Client: The residue that stands out at this site is a tyrosine, on a helix beside a run of strands. The target is a CHAP domain-containing protein from Gordonia, possibly just one domain of it.

Target sequence: MQRARVVDVVREQYEHNPAGTTYSQGVTEPRCADFVSWTMREAGVPLRNPNSGSWRIPGVATLTDHLRDVGRLRPATYRPTPGDIVLYDKPSPMGQHTNVVVAVAGDEITTVGGNERDGVTLRTYRQGSDPGIIGYGVLVD

Starting nanobody: QVQLVESGGGLVQAEGSLRLSCLVSGDSFNVENMGWYRQAPGKQREFVARIDIGDSPDYADSVRGRFTISKDNSKKTLYLQMGSLQPEDTAVYYCRLVGFDDYWGQGTQVTVSS

Folding the sequences together gives this model.
């Protein structure tokens, strides 16, 4: 399953590359949208950057706009499933950010992302508790 | 495999204080989302406190201002400092490590007498 492959890629990075330096292409400052782009490519379902045609969409705003334009952005009231991504902006404690949903249990959503506390880290939140979530990206079926 | 062991429970008078500890053992301490839950007799298990990745603690409304969650990564230990305890805080308290796998401790009893 494509969703299971996405989650497996994320788990591998969380467990074996917690510093999250691979996605920066040799730069020491990891970026959250690079983590998402890299993850999708490694899972065999690369994104397509609308500006360059490349698999890499390095900006959260560009990624959000792209998902909206191609009809893959769901509102914050959508119930995500593992393999979806979250898109954040102010006033979220995450700021302008994106990460990957890896588990959903009841109203608790667990994500993993890059450039979170300078690495690949995990977060759990209750759905509806983060007013800065723009929505969810459905990147694979 | 990961094991979580709670300690620090006991019998305490109303308005008293207790400090709970949750020691993490095993080969997976790099899981970063831990929290406290509780279950009173005849009730469903309920959320008490969690440390969010943004370093902001999250508390249930019923304990906000009275309980403080903290952790010590060097000791692999999660803490819950409970103050101004009331009889309705009587419950078995569980720590939980949330990740790709979900781990629960066996619980520690807290009993608050009037």
């Amino acid at each position: 399953m494509q969703r299971a492959r996405v989650v497996d890629v994320v788990r591998e990075q969380y467990e074996h590359n917690p510093a999250g330096t691979t996605y920066s292409q040799g730069v020491t400052e990891p970026r959250c949208a690079d983590f998402v782009s890299w993850t999708m490519r490694e899972a065999g379902v690369p994104l397509r950057n609308p500006n360059s045609g490349s698999w890499r969409i390095p900006g959260v705003a560009t990624l959000t706009d792209h998902l909206r334009d191609v009809g893959r952005l769901r509102p914050a009231t959508y119930r995500p499933t593992p393999g979806d991504i979250v898109l954040y902006d102010k006033p979220s404690p995450m700021g302008q950010h994106t990460n990957v949903v890896v588990a959903v249990a009841g109203d608790e959503i667990t994500t993993v992302g890059g450039n979170e506390r300078d690495g690949v880290t995990l977060r759990t939140y209750r759905q509806g508790s983060d007013p800065g979530i723009i929505g969810y990206g459905v990147l694979v079926d | 495999q990961v094991q979580l062991v709670e300690s620090g429970g006991g019998l305490v008078q109303a308005e008293g204080s207790l400090r709970l500890s949750c020691l993490v053992s095993g080969d997976s301490f790099n899981v970063e989302n831990m929290g406290w839950y509780r279950q009173a007799p005849g009730k469903q298990r309920e959320f008490v406190a969690r440390i969010d990745i943004g370093d902001s603690p999250d508390y249930a409304d019923s304990v906000r201002g009275r309980f403080t969650i903290s952790k010590d990564n060097s000791k692999k230990t999660l803490y819950l400092q409970m103050g101004s305890l009331q009889p309705e805080d009587t419950a078995v308290y569980y720590c939980r490590l949330v990740g790709f796998d979900d781990y629960w401790g066996q619980g520690t009893q807290v009993t608050v007498s009037s």

Consultant: Every structure and change in binding here is a model's prediction, not an observation. Numbering runs sequentially along each chain, with no antibody scheme. Substitutions are always in the binder, and each variant is compared with the working design, the best so far.

Client: What does F100E do, in CDR3? The starting design has no reliable placement on the target, so F100 has no contacts to name.

Consultant: It is expected to hurt. The variant cannot be placed reliably either, so contacts offer no explanation.

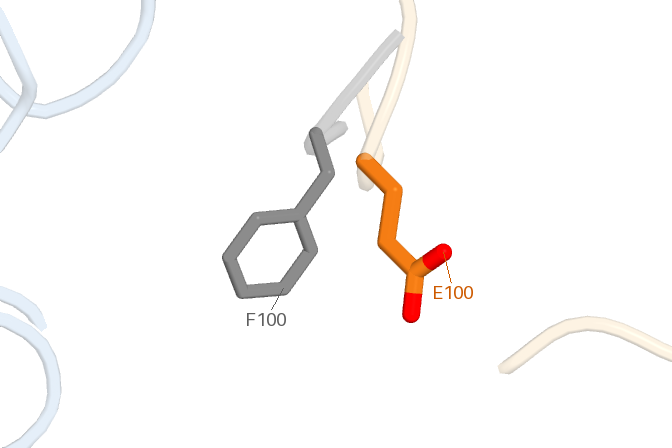
F100E, with the old binder laid onto the new pose and no target residue near enough to draw; close-ups show old side chains in gray, new ones in orange and target residues in blue. Only one of the repeated predictions is pictured each time, with dashes for its possible hydrogen bonds; the description keeps to bonds found in a majority of the models.

Client: And V98I, also in CDR3, where the valine likewise has no assignable contacts?

Consultant: That variant is more likely to bind, by the model, and becomes the working design. The binder now settles into a defined position, with I98 against the target's T124. The extra carbon may improve the fit against that strand.

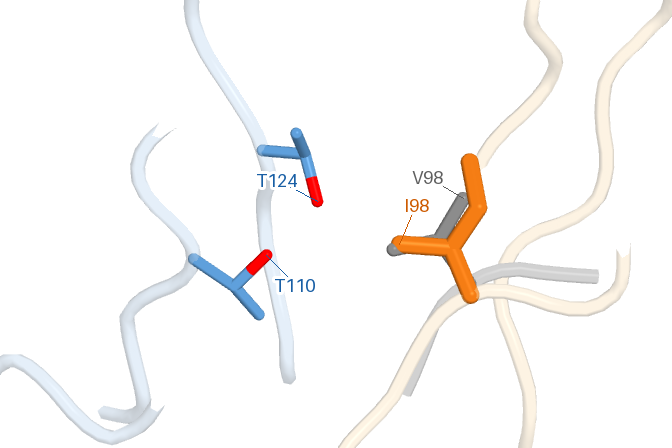
V98I with target residues T110 and T124.

Client: In CDR1, N33 rests on the target's L122 and hydrogen-bonds to its backbone. What about N33T?

Consultant: It is expected to hurt, and the placement becomes uncertain. Threonine is shorter and branches near the backbone, so it probably cannot reach as the asparagine amide does.

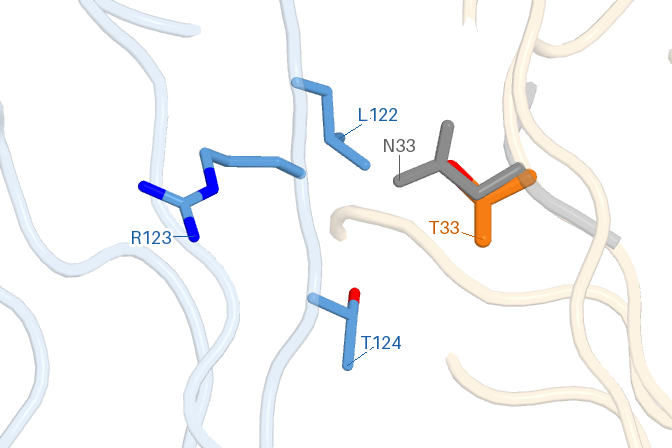
N33T with target residues L122, R123 and T124.

Client: F100 now sits among the target's V7, V10, R11, Y14, V102, V112 and L122. How does F100I fare?

Consultant: By the model, it is far less likely to bind, with no dependable pose. That largely hydrophobic pocket lies between helix and strands, and isoleucine presumably fills it less well than a broad, flat ring.

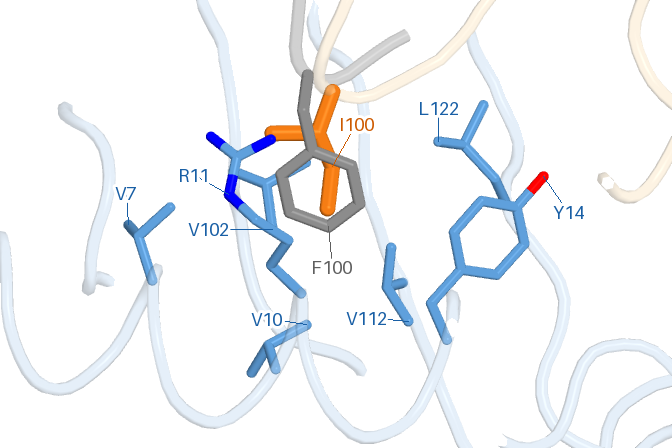
F100I with target residues V7, V10, R11, Y14, V102, V112 and L122.

Client: What about F100E on this working design, with the ring in that pocket?

Consultant: It is expected to hurt badly, and the model cannot settle on a complex. Burying a carboxylate among valines and a leucine is probably costly, even with the target's R11 nearby.

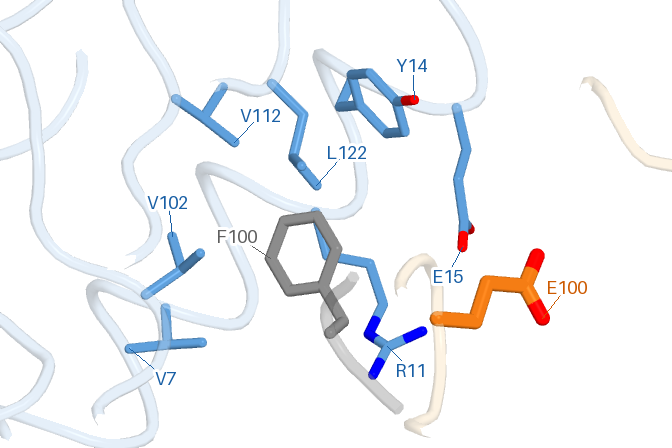
F100E laid onto the earlier design's pose, with target residues V7, R11, Y14, E15, V102, V112 and L122.

Client: And F100L, replacing the same pocket contacts?

Consultant: Leucine is also expected to hurt greatly, again leaving the placement unresolved. Hydrophobicity alone seems insufficient, which points to the ring's size and shape.

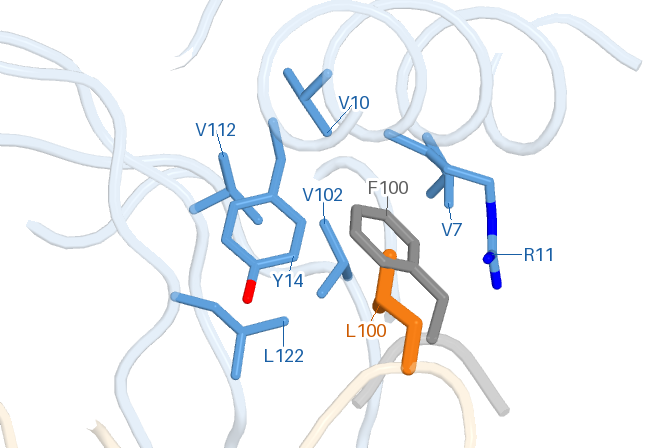
F100L with target residues V7, V10, R11, Y14, V102, V112 and L122.

Client: In CDR2, D55 forms salt bridges with the target's R117 and R123. What happens with D55W?

Consultant: The substitution is expected to help and joins the working design. W55 lies against both arginines and the target's M94, while the binder's D52 gains a hydrogen bond to the backbone of target T124. Arginines can stack on aromatic rings, and that broad contact may be worth more than exposed salt bridges.

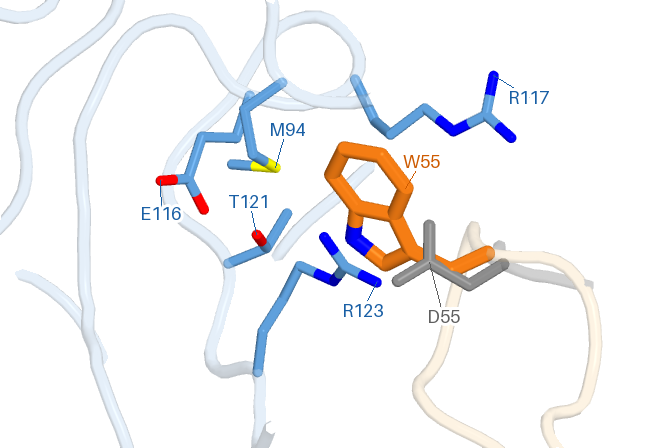
D55W with target residues M94, E116, R117, T121 and R123.

Client: E32, in CDR1, leans on the target's Y14. What about E32Y?

Consultant: This variant is much more likely to bind, by the model, so Y32 is carried forward. It hydrogen-bonds to the target's R11. Tyrosine may suit the helix surface by offering a polar tip without a charge, though that bond alone hardly explains so large a gain.

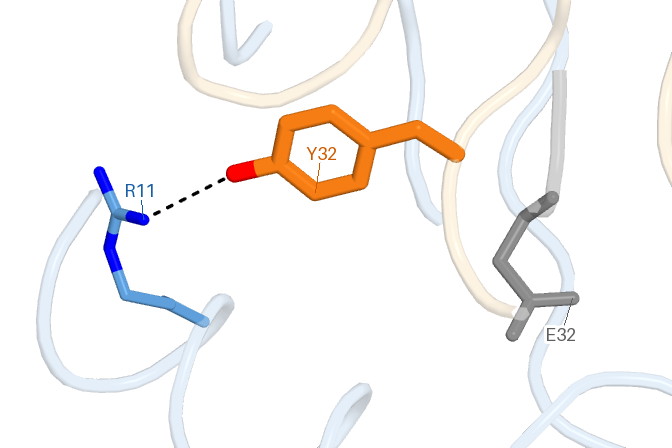
E32Y, with the old binder laid onto the new pose, beside target residue R11.

Client: Take N33D/R50Q/G54Y. Besides its L122 contacts, N33 now hydrogen-bonds to the target's T124. In CDR2, R50 forms a salt bridge with target E108, rests on T124 and bonds to its backbone, while G54 just grazes target R117.

Consultant: Together they are expected to hurt severely. D33 still touches L122 but loses its hydrogen bonds, and Q50 keeps only the backbone bond. Y54 meets the target's Y14 and T121 and makes a backbone hydrogen bond with R117. The binder's F47 reaches target R126, but D52 loses its packing against R123 and its T124 bond. The lost polar contacts are plausible causes, though the blame cannot be divided.

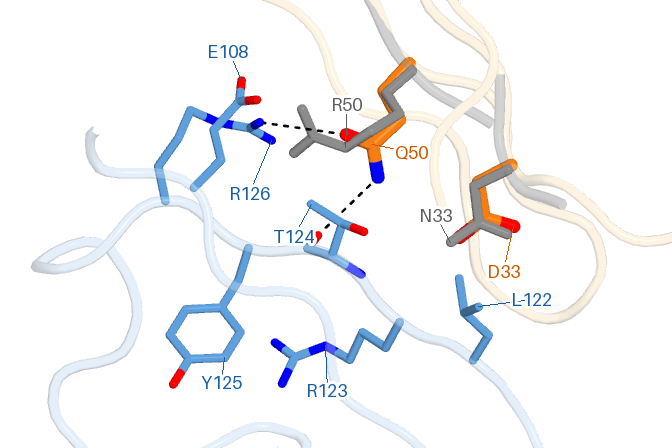
N33D and R50Q with target residues E108, L122, R123, T124, Y125 and R126.

Client: What about W55G? The tryptophan covers the target's M94, R117 and R123, and now hydrogen-bonds to T121.

Consultant: The model makes it far less likely to bind. G55 has no lasting contact, the binder's R50 and D52 lose their bonds to the T124 backbone, and D52 no longer rests on R123. The ring apparently steadies its neighbors as well as covering surface.

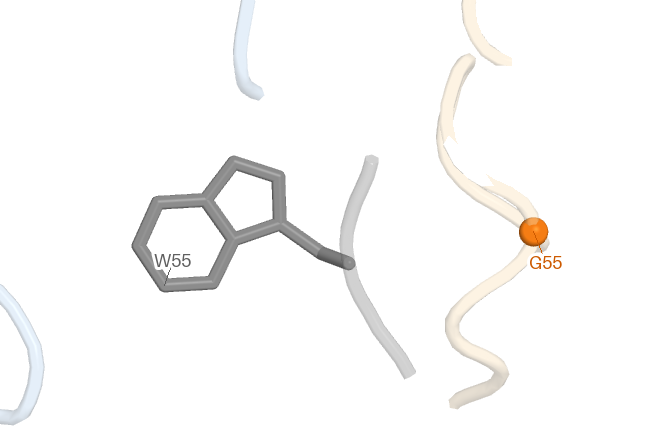
W55G, with the old binder laid onto the new pose and no target residue near enough to draw.

Client: How about I53R/D101E/D102Y? I53 in CDR2 touches the target's A19. In CDR3, D101 forms a salt bridge with target R11, and D102 brushes A105.

Consultant: The combination is expected to hurt. R53 lies on the target's Y14, E101 keeps the salt bridge, and Y102 contacts A103 and A105 and hydrogen-bonds to T110. D52 loses its T124 backbone bond, which may offset those additions, but no single substitution can be blamed.

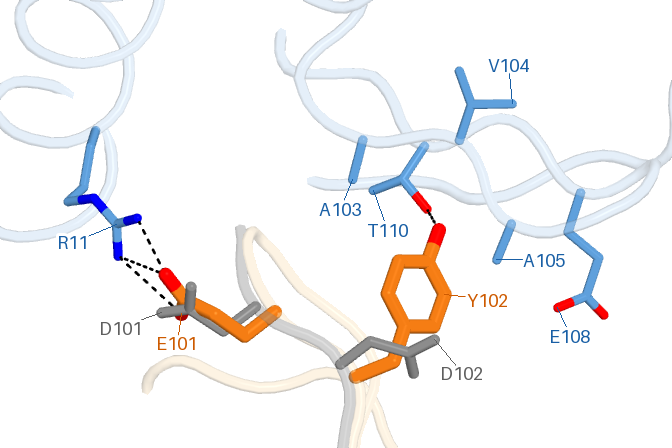
D102Y and D101E with target residues R11, A103, V104, A105, E108 and T110.

Client: And N33D/G54Y/S56G? N33 bonds to the target's L122 and T124, G54 skims R117, and S56 in CDR2 has no consistent partner.

Consultant: That variant is much less likely to bind, by the model. Y54 again reaches Y14, T121 and R117, and G56 finds no partner. D33 keeps only its packing on L122, and D52 loses its T124 bond. I suspect N33D, since aspartate lacks the amide's hydrogen-bond donor, but it is not isolated here.

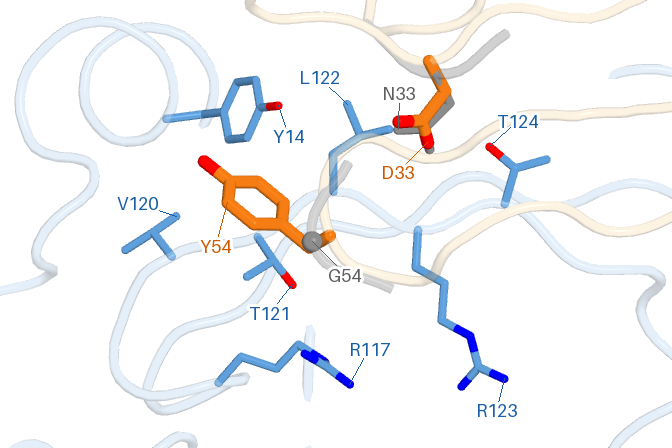
N33D and G54Y with target residues Y14, R117, V120, T121, L122, R123 and T124.

Client: What does R50Q do alone, replacing the arginine that engages the target's E108 and T124?

Consultant: On its own it is expected to hurt. Q50 retains the T124 backbone bond but loses the packing there and the salt bridge, while the binder's W55 picks up target E116. A neutral amide probably cannot replace the positive charge facing E108.

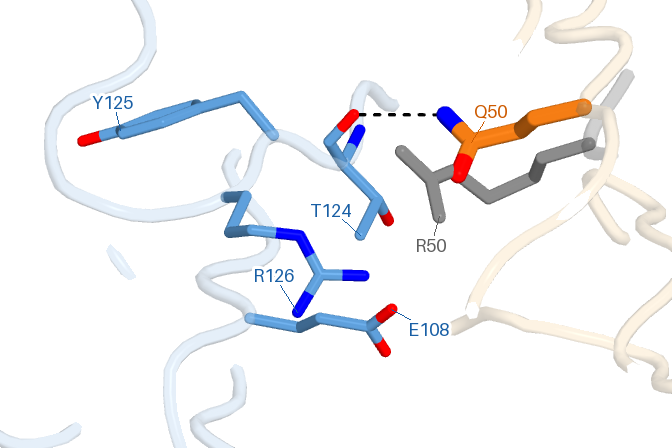
R50Q with target residues E108, T124, Y125 and R126.

Client: Consider V31I/R50Q/G54Y. V31 in CDR1 makes a backbone hydrogen bond to the target's Y14, R50 engages E108 and T124, and G54 lightly touches R117.

Consultant: By the model, it is less likely to bind. I31 keeps its bond and adds packing on Y14, and Y54 contacts Y14, T121 and R117. Q50 holds T124 and bonds to target R126, which the binder's F47 and D58 also reach, and W55 adds E116. However, the E108 salt bridge is gone, as are D52's packing on R123 and its T124 bond. Those losses may outweigh the additions.

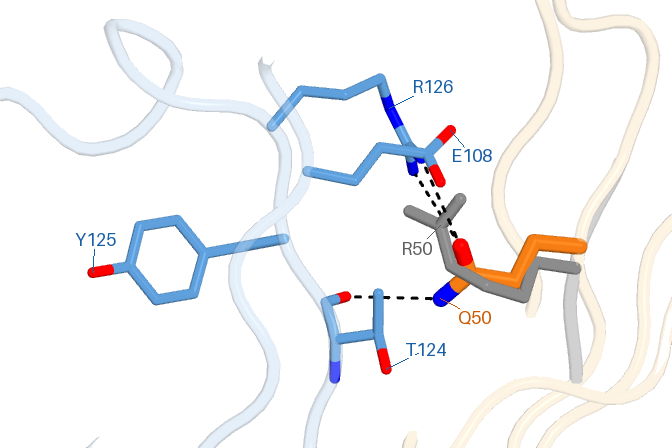
R50Q with target residues E108, T124, Y125 and R126.

Client: What about R50S/D52E/F100H? R50 holds the target's E108 and T124. D52 in CDR2 rests on R123, forms a salt bridge with it and bonds to the T124 backbone. F100 fills the pocket.

Consultant: This set is expected to hurt greatly, and no trustworthy pose remains. Serine removes a charge, glutamate lengthens a side chain and histidine brings a smaller, polar ring to the pocket. Any of them could contribute.

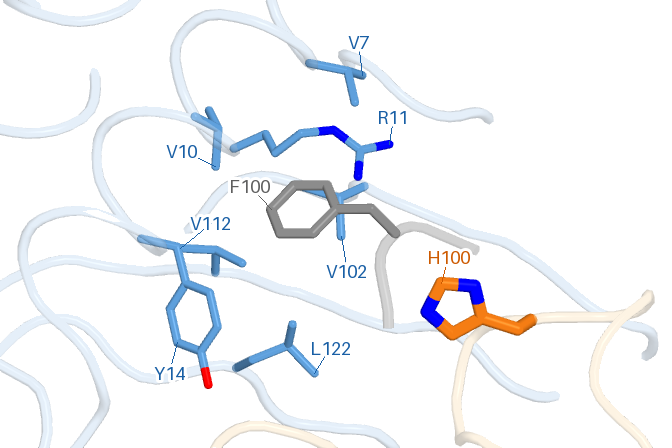
F100H laid onto the earlier design's pose, with target residues V7, V10, R11, Y14, V102, V112 and L122.

Client: And S28L/V31I/G54Y? S28 in CDR1 has no regular contact, V31 bonds through its backbone to the target's Y14, and G54 grazes R117.

Consultant: These are expected to help, and all three enter the working design. L28 only brushes the target's E15. I31 keeps its bond and lies against Y14 and E15, while Y54 rests on Y14 and T121. W55 gains E116, and D52 stops packing against R123. Enclosing Y14 more fully while keeping the binder's N33 and R50 may explain the gain, but no substitution earns individual credit.

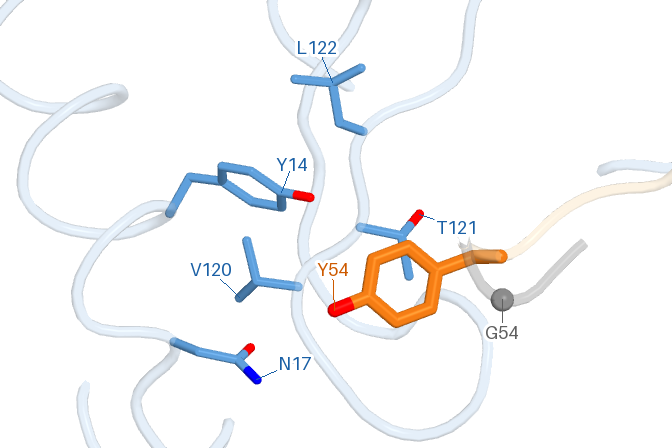
G54Y with target residues Y14, N17, V120, T121 and L122.

Client: D52 now just hydrogen-bonds to the backbone of the target's T124. What does D52Y do?

Consultant: It leaves the design less likely to bind, by the model. Y52 keeps that bond and rests on R123, but the binder's N33 loses its bond to T124, and Y54 leaves target Y14 and picks up R117. The added bulk probably displaces its neighbors.

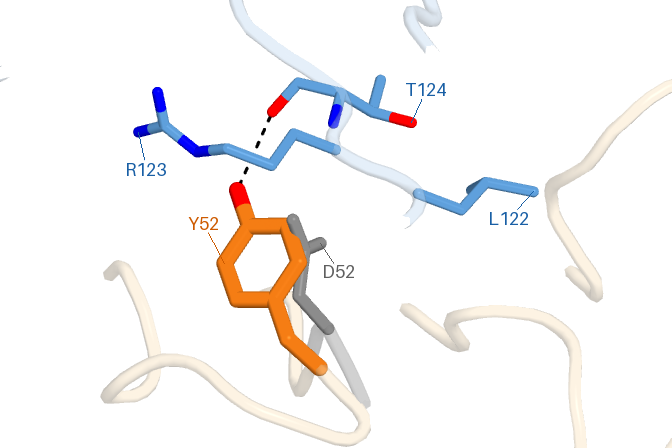
D52Y with target residues L122, R123 and T124.

Client: Which design comes out best overall?

Consultant: The one carrying S28L/V31I/E32Y/G54Y/D55W/V98I. By the model it is far more likely to bind than the start, and its interface is predicted with confidence.

Final nanobody: QVQLVESGGGLVQAEGSLRLSCLVSGDLFNIYNMGWYRQAPGKQREFVARIDIYWSPDYADSVRGRFTISKDNSKKTLYLQMGSLQPEDTAVYYCRLIGFDDYWGQGTQVTVSS

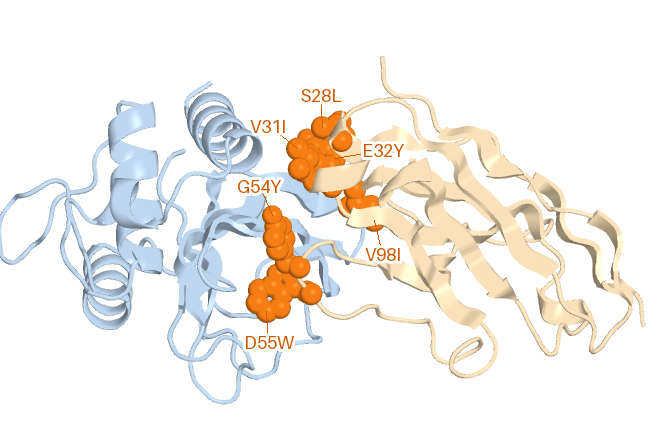
The whole final complex, with the target in pale blue, the binder in pale orange and side chains that differ from the start as orange spheres.

Client: So what does this target want from a binder?

Consultant: The predictions favor phenylalanine at binder position 100, in the pocket between helix and strands, and tryptophan at 55, across the target's M94, E116, R117 and R123. On the helix, they favor I31 and Y54 around target Y14, D101 paired with R11, and tyrosine at 32, which in the final complex bonds to target E15.

Along the strands, they favor the binder's N33, R50, D52 and I98 meeting target T124. Target E108 is best matched by positive charge, from the binder's R50 and R96, with a hydrogen bond from framework residue Y37.

They argue against aliphatic or acidic replacements at 100, glycine at 55, glutamine at 50, tyrosine at 52, and threonine or probably aspartate at 33. Added contacts tend to be favored only when the pocket stays filled and the polar links to E108 and T124 survive.